A tyrosine on the target's beta sheet lies beneath both contacting helices of the starting binder. The target is a DUF4783 domain-containing protein from Bacteroidota, and the binder is an 82-residue miniprotein. Every structure and every change in binding described here is computed, not measured.

Target sequence: MKKLFFFTILLSSTMAMAPAQNDNLSDITAAISAGNADALGKYFDEHVEVAVKDTEQTYSKAEAVKVVKNFFAKNKPTNFKQVHQGASKGQDSKYVIGNLSASTGSFRVYVFMKVSGGKTVIQEIRFD

Starting binder: SLDEAFRDLRAVYRRRKTFVDDYLDQGLTPEEIQEAFEDFMRDVLEDIIRDNDVDEEEREELEEYAEDMQEEFNEFVRERAQ

In silico complex, binder last:
């Protein structure tokens, strides 16, 4: 009987991890939902891979912000729903996968991040 | 959907391959990198299955794909370590 509850607790631990206030992940997903490329860009690494559908390229932080800003201008977000997130053992990398509802349709969004010294940086973002 | 599950799995897999050279430079052995990948992708696969409402037959397809990914990844690591 306790073994079944243990499996439920394990699944719940990922969902029961309420984001702390000022959580970098919470700020990142809020920026995507708002279509705020400048806010999102605060978390970009010095070079970021940005993919939009079939087009992908590595950009400087400043160029990546411009690319994402153009994407949001053409595809205005109305809602971002996180599907799931994960982290590597040792917590040195994380990812978020979600569905972005936009004016032009839906996109599956992949955000890949590195975590070092409590600092989260986006190394890749994909809009599929 | 199964299509979304495959897309998620491929995206995470492609990303994990980008860490291999850095891990080798940090002094991890090929075996350590391969084992860490296996552990990570096992958790990813379970999350993808749950969050994409994958049924039992579809799960088997994803599991077979993940086994092939593991073998491909292991060879990739060996080649990069040379």
């Amino acid at each position: 009987m306790k073994k079944l509850f243990f499996f439920t607790i394990l699944l719940s631990s990922t969902m029961a991890m309420a984001p702390a206030q000022n959580d970098n992940l919470s700020d990142i997903t809020a920026a995507i939902s708002a279509g705020n490329a400048d806010a999102l860009g605060k978390y970009f690494d010095e070079h970021v891979e940005v993919a939009v559908k079939d087009t992908e390229q590595t950009y400087s932080k400043a160029e990546a912000v411009k690319v994402v800003k153009n994407f949001f201008a053409k595809n205005k977000p109305t809602n971002f729903k996180q599907v799931h997130q994960g982290a590597s053992k040792g917590q040195d990398s994380k990812y978020v996968i979600g569905n972005l509802s936009a004016s032009t349709g839906s996109f599956r969004v992949y955000v890949f991040m590195k975590v070092s010294g409590g600092k989260t940086v986006i190394q890749e973002i994909r809009f599929d | 959907s199964l299509d979304e599950a495959f897309r998620d799995l491929r995206a995470v897999y492609r990303r994990r391959k980008t860490f291999v050279d850095d891990y080798l430079d940090q002094g991890l052995t090929p075996e350590e990198i391969q084992e860490a990948f296996e552990d990570f992708m096992r958790d990813v696969l379970e999350d993808i299955i749950r969050d994409n409402d994958v049924d039992e037959e579809e799960r088997e397809e994803l599991e077979e794909y993940a086994e092939d990914m593991q073998e491909e990844f292991n060879e990739f690591v060996r080649e990069r370590a040379q």

The binder's first helix runs across the target's Arg108, Tyr110, Phe112 and Glu124, and its second passes over the target's His84 and that tyrosine, Tyr95. All swaps are in the binder, and residues numbered above 82 always belong to the target. Each step is compared with the reference, the best design so far.

Give me a call on p.Arg7Lys with p.Arg15Ala: keep, cut, or indifferent? Cut; predicted binding worsens sharply. Position 7 only grazes the target with either residue. Arg15, however, lies against the target's Phe112, hydrogen-bonds to Gln123 and forms a salt bridge with Glu124. Alanine retains only the Phe112 contact, so lost reach is the likelier cause.

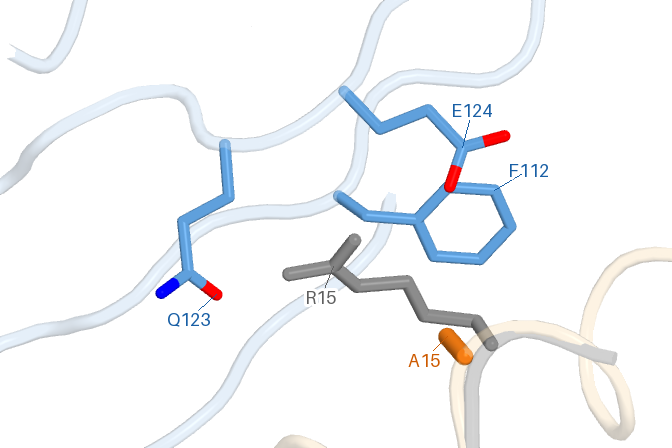
The p.Arg15Ala swap beside Phe112, Gln123 and Glu124, with the old side chain gray, the new one orange and target residues blue. In every panel, a dashed line is a polar contact in that particular model; the text counts only contacts that most of the models share.

Consider p.Glu4Gln with p.Arg7Asp. Does the pair raise, lower, or preserve binding? It preserves predicted binding, and the reference stands. Gln4 gives up the salt bridge to the target's Arg108 but still rests against it and hydrogen-bonds to Tyr110. Asp7 stays peripheral. Neither original charge appears essential.

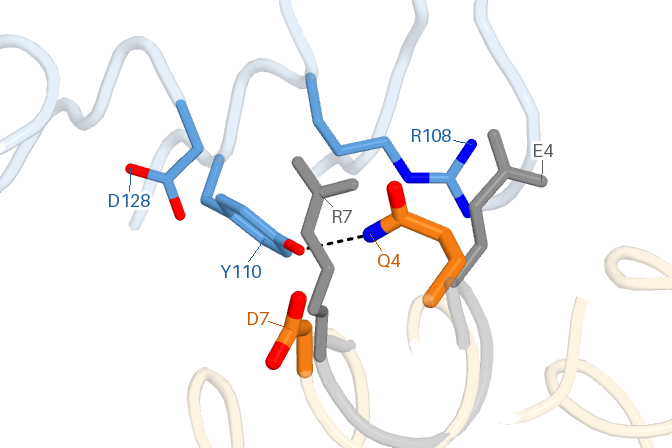
The p.Glu4Gln and p.Arg7Asp swaps near target Arg108, Tyr110 and Asp128.

Should p.Arg15Phe, p.Thr18Asn and p.Asp22Asn be adopted? Yes; they boost predicted binding and form the new reference. Phe15 trades arginine's polar bonds for packing against the target's Tyr110, Phe112 and Glu124. Positions 18 and 22, previously without lasting contacts, now hydrogen-bond to Glu124 and Gln123 respectively. Plausibly the ring suits the aromatic patch while the amides serve its polar rim, but the binder also shifts, and no swap earns the credit alone.

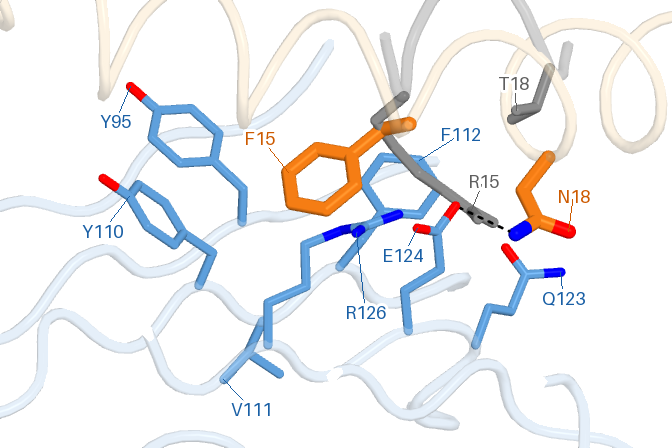
The p.Arg15Phe and p.Thr18Asn swaps among target Tyr110, Phe112, Gln123 and Glu124.

Verdict on p.Asp47Glu with p.Asn52Asp? Beneficial in the prediction, so both enter the reference. On the second helix, Glu47 stays against the target's His84 but loses aspartate's hydrogen bond to Tyr95. Position 52 goes from brushing Arg108 to no stable contact. The gain may be indirect: binder Glu4 recovers the Arg108 salt bridge it lost in the previous step, and Ile48 settles against His84.

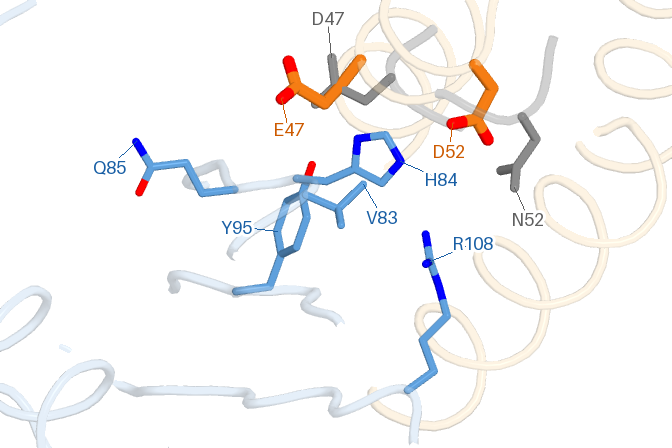
The p.Asp47Glu and p.Asn52Asp swaps with target His84, Tyr95 and Arg108.

Keep or cut p.Asp8Ser, p.Asn18His and p.Gln26Asp? Cut; modelled binding falls steeply. Asp8 fits against the target's Ile97 and Tyr110, hydrogen-bonds to that tyrosine and pairs with Arg108. Serine manages only a hydrogen bond to Arg108. Since His18 retains asparagine's contacts and position 26 hardly participates, the missing carboxylate is the main suspect.

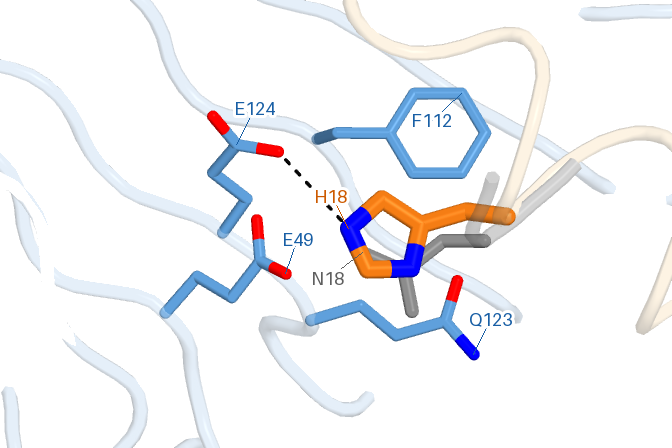
The p.Asn18His swap beside target Phe112, Gln123 and Glu124.

What do p.Phe40Trp and p.Glu47Leu do to binding? They are predicted to lower it greatly. Phe40 nestles against the target's Ala87, Ser88 and Tyr95, whereas the bulkier tryptophan leaves Ala87 and reaches Phe112. Leu47 loses glutamate's contact with His84. An oversized ring or the loss of a polar side chain beside the histidine could be responsible.

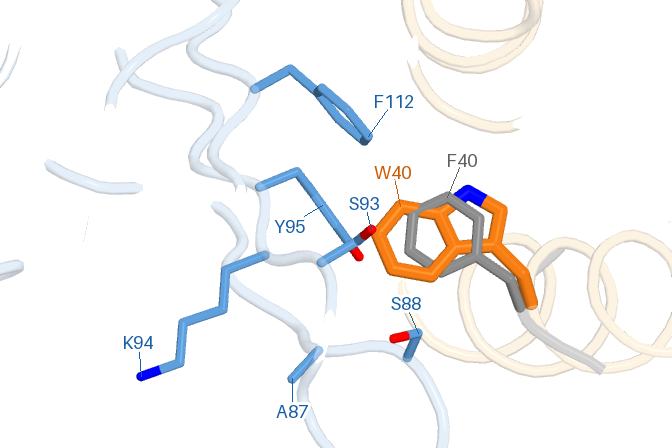
The p.Phe40Trp swap among target Ala87, Ser88, Tyr95 and Phe112.

Do p.Gln26Met and p.Val44Glu belong in the design? No; they badly undermine predicted binding. Met26 finds no partner. Glu44 still touches the target's Tyr95, as valine does, and adds hydrogen bonds to it and His84. Yet the binder shifts, and its Asp8 and Phe15 no longer pack against Tyr110. The new bonds probably cannot repay the cost of putting a charge where a small hydrophobic group sits.

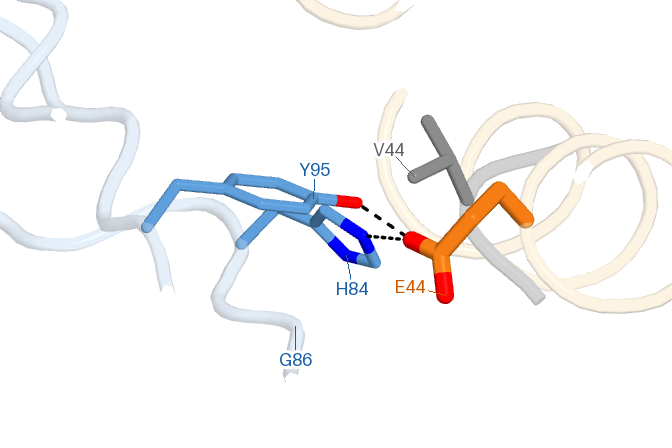
The p.Val44Glu swap beside target His84 and Tyr95.

Your verdict on p.Val12Leu with p.Phe40Asn? Strongly detrimental, by prediction. Leu12 reaches the target's Tyr95, where valine merely skims Ile97. But Asn40 abandons the ring's packing on Ser88 and Tyr95 and only brushes Ala87. A small amide seems a poor substitute for that broad nonpolar surface.

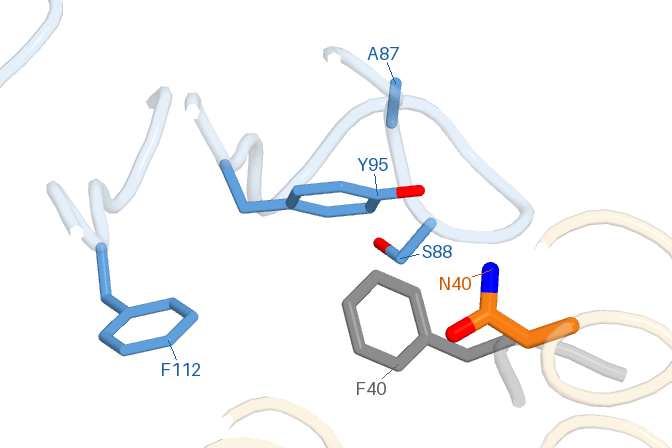
The p.Phe40Asn swap with target Ala87, Ser88 and Tyr95.

Make a call on p.Glu4Leu, p.Arg7Glu and p.Asp51Asn: keep, cut, or indifferent? Indifferent; computed binding is flat, and the reference stays. Leu4 leans on the target's Arg108 without the salt bridge, and Glu7 remains marginal. Asn51 keeps aspartate's hydrogen bond to His84 and adds one to the backbone of Val83, suggesting that position 51 can work without a charge.

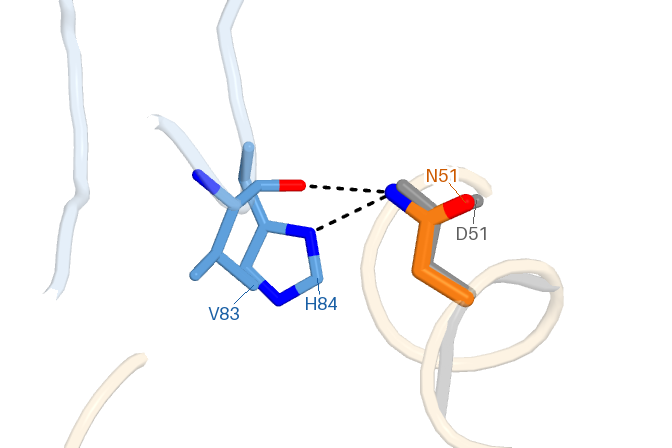
The p.Asp51Asn swap beside target Val83 and His84.

Consider p.Phe15Met with p.Phe19Ala. Does binding rise, fall, or hold? It is expected to fall a long way. Met15 keeps the target's Phe112 and Glu124 but loses Tyr110, while Ala19 no longer reaches Phe112. Removing both rings likely leaves the aromatic patch poorly covered, despite new hydrogen bonds from binder Asn18 to the target's Glu49 and Glu56.

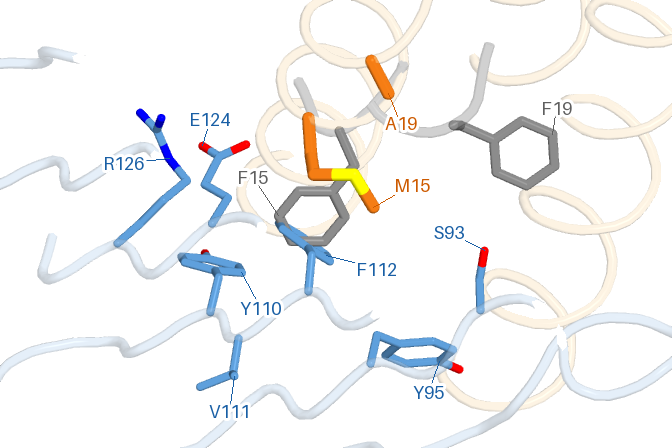
The p.Phe15Met and p.Phe19Ala swaps near target Tyr110, Phe112 and Glu124.

Should p.Glu4Lys and p.Phe40Asn go in? No; predicted binding suffers heavily. Lys4 loses the target's Arg108, perhaps through charge repulsion, and Asn40 again surrenders the ring's packing as the binder shifts. Two large losses sharing p.Phe40Asn point toward position 40, though neither isolates it.

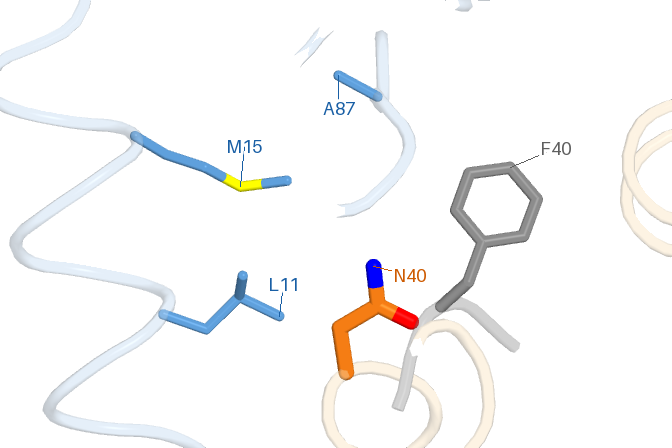
The p.Phe40Asn swap, with the old binder laid onto the new pose and target Leu11, Met15 and Ala87 drawn.

Verdict on p.Asn18Leu with p.Asn22Leu? Detrimental in the model. Leu18 still touches the target's Phe112 and Gln123, and Leu22 still touches Lys114, but the asparagines' hydrogen bonds to Glu124 and Gln123 vanish. This polar rim appears to want more than a similar shape.

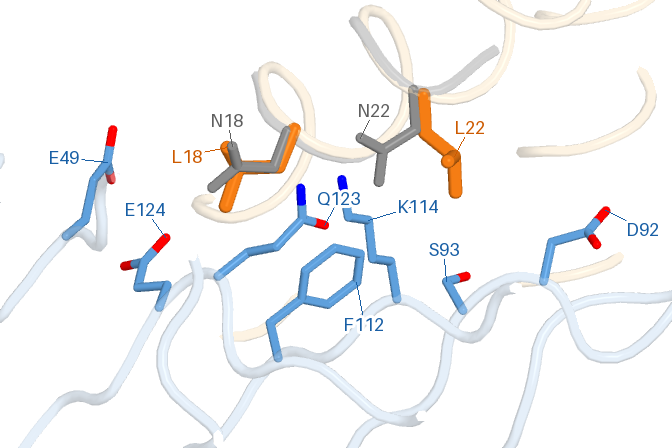
The p.Asn18Leu and p.Asn22Leu swaps with target Phe112, Lys114, Gln123 and Glu124.

Keep or cut p.Ile48Glu with p.Asp52Thr? Cut; predicted binding worsens. Glu48 retains isoleucine's contact with the target's His84 and adds a hydrogen bond, while position 52 stays out of contact. Binder Glu4 loses its packing against Arg108, but the contacts offer no clear explanation.

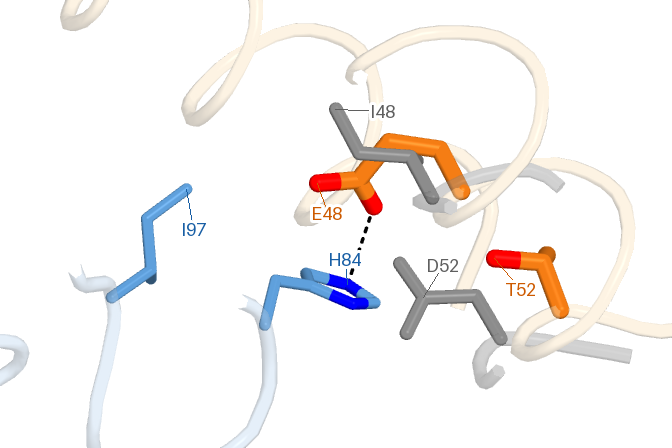
The p.Ile48Glu and p.Asp52Thr swaps near target His84 and Ile97, with the old binder laid onto the new pose.

How do p.Arg14Gln, p.Phe15Arg and p.Phe19Ser affect binding? They lower it severely in the prediction. Gln14 relieves a like-charge pairing with the target's Arg126 but also loses the packing there. Arg15 restores its original bonds to Gln123 and Glu124 while leaving Tyr110, Ser19 loses Phe112, and the binder moves. Once more, polar bonds do not seem to compensate for losing both rings.

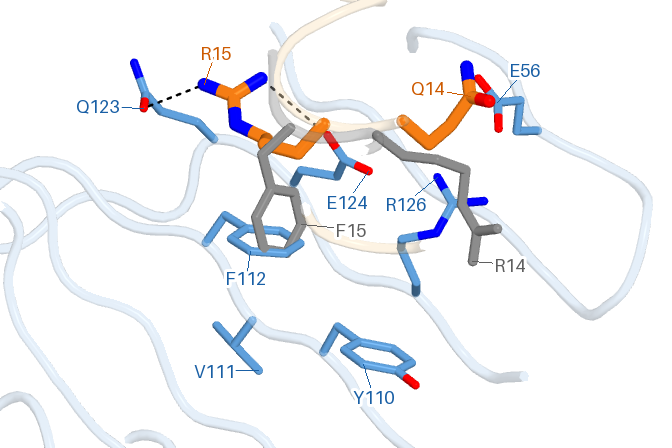
The p.Phe15Arg and p.Arg14Gln swaps among target Tyr110, Phe112, Gln123, Glu124 and Arg126.

Should p.Arg14Tyr and p.Tyr23His be adopted? No; they weaken predicted binding. Tyr14 keeps the packing against the target's Arg126 without the like charge. His23, however, loses tyrosine's hydrogen bond to Ser88 and its contact with Asp92, so the shorter reach toward that loop may be the cost.

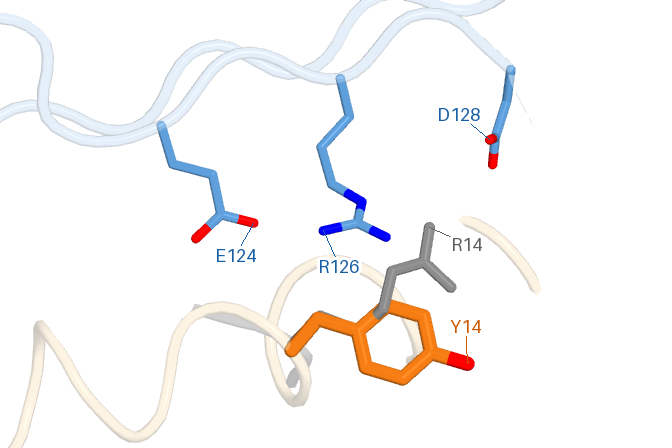
The p.Arg14Tyr swap beside target Glu124, Arg126 and Asp128.

And the verdict on p.Arg14Lys with p.Gln26Glu? Predicted to be beneficial, and both join the reference. Like arginine, Lys14 lies against the target's Arg126 despite the shared charge, and Glu26 has no lasting contact, so the local chemistry explains little. The binder does reseat: its Val12 meets Phe112, Phe15 trades Tyr110 for Gln123, and Asn18 moves toward the target's Glu49.

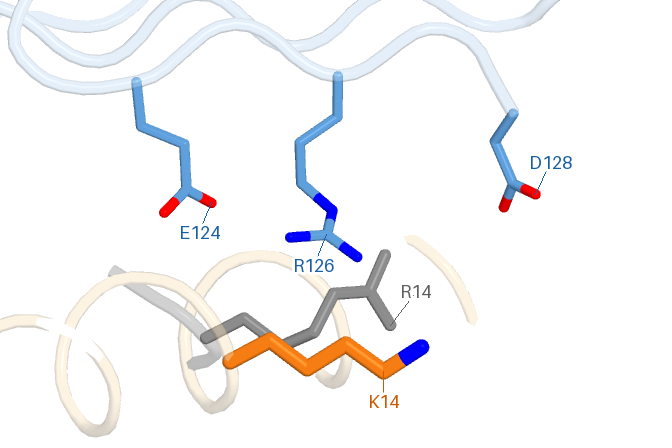
The p.Arg14Lys swap beside target Glu124, Arg126 and Asp128.

Give me a call on p.Arg7Glu with p.Asn18Gly: keep, cut, or indifferent? Cut; predicted binding drops sharply. In this reference, Arg7 forms a salt bridge with the target's Asp128, so the previously tolerated glutamate now faces a like charge. Gly18 forfeits hydrogen bonds to the target's Glu56 and Glu124, and glycine can also loosen a helix. The binder shifts, and either swap could contribute.

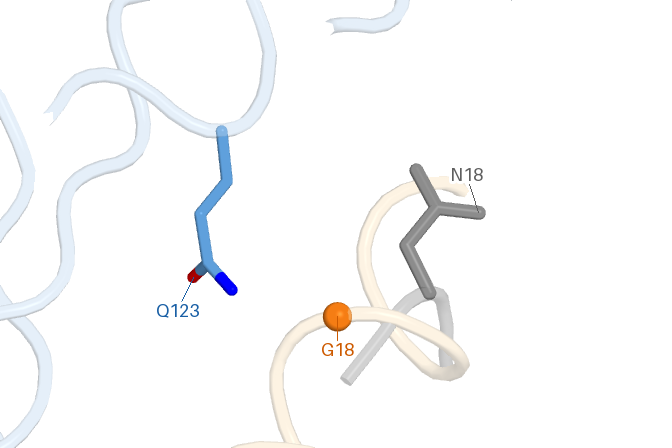
The p.Asn18Gly swap near target Gln123, with the old binder laid onto the new pose.

Consider p.Asp8His, p.Lys14Arg and p.Glu47Ala. Do they raise, lower, or preserve binding? They lower predicted binding drastically. The binder cannot be placed reliably, so its new contacts are unknown. Arginine at 14 is familiar from earlier references and Glu47 only skims the target here, which casts suspicion on losing Asp8 and its bonds to Arg108 and Tyr110.

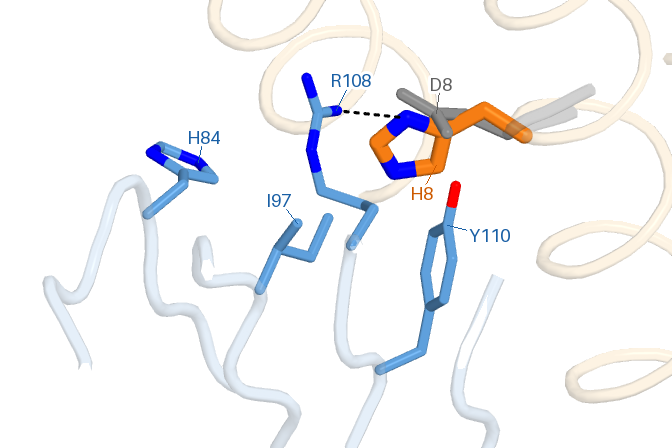
The p.Asp8His swap with target Ile97, Arg108 and Tyr110.

Should p.Glu4Asp and p.Asp43Asn go in? They are optional; predicted binding seems unaffected, and the reference is retained. Asp4 preserves the salt bridge with the target's Arg108. Asn43 exchanges a hydrogen bond to the backbone of Lys89 for bonds to Tyr95 and the backbone of Ala87, apparently an even trade.

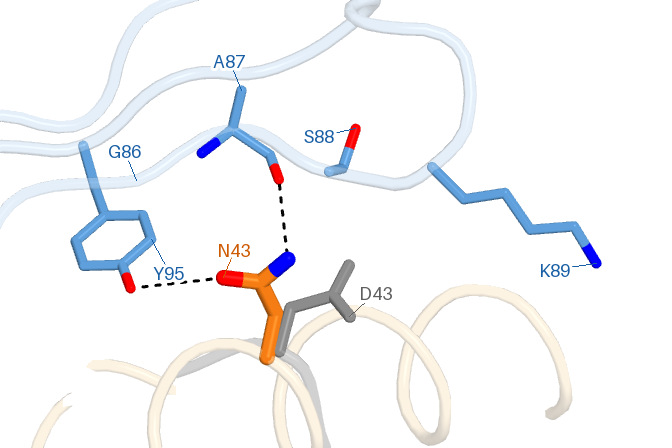
The p.Asp43Asn swap among target Ala87, Lys89 and Tyr95.

The best design overall carries p.Arg14Lys, p.Arg15Phe, p.Thr18Asn, p.Asp22Asn, p.Gln26Glu, p.Asp47Glu and p.Asn52Asp. It is predicted to bind far better than the start, with a confidently modelled interface.

Final binder: SLDEAFRDLRAVYKFRKNFVDNYLDEGLTPEEIQEAFEDFMRDVLEEIIRDDDVDEEEREELEEYAEDMQEEFNEFVRERAQ

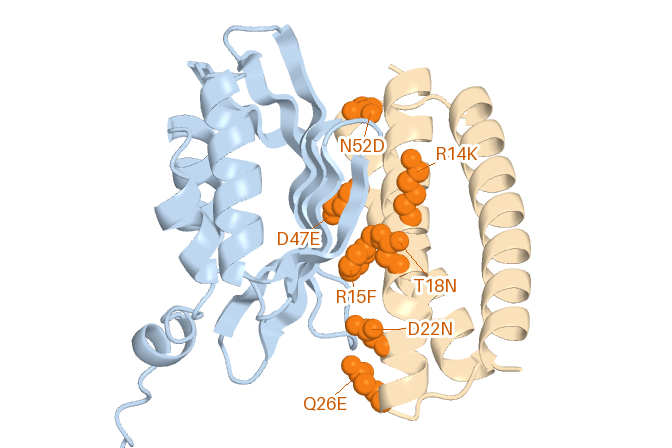
The final complex, with the target pale blue, the binder pale orange and side chains that differ from the start as orange spheres.

The predictions favor a nonpolar center bordered by polar partners, although swaps made in groups leave each position's role an inference. On the binder's first helix, they favor aspartate at 8 for the target's Arg108 and Tyr110, phenylalanines at 15 and 19 around Phe112 and Gln123, and asparagine at 18 for the acidic rim at Glu124. In the final pose, Arg7 usefully faces the target's Asp128, and lysine is the favored residue at 14. On the second helix, they favor phenylalanine at 40 and a small hydrophobic side chain at 44 over Tyr95, with isoleucine at 48 and a hydrogen-bonding residue at 51 beside His84. Binder positions 4 and 43 allow some latitude. The predictions argue against stripping the rings, replacing Asp8, resizing Phe40, removing hydrogen-bonding groups from 18 and 22, or putting charges at 44 and 48, even when those charges bring new hydrogen bonds.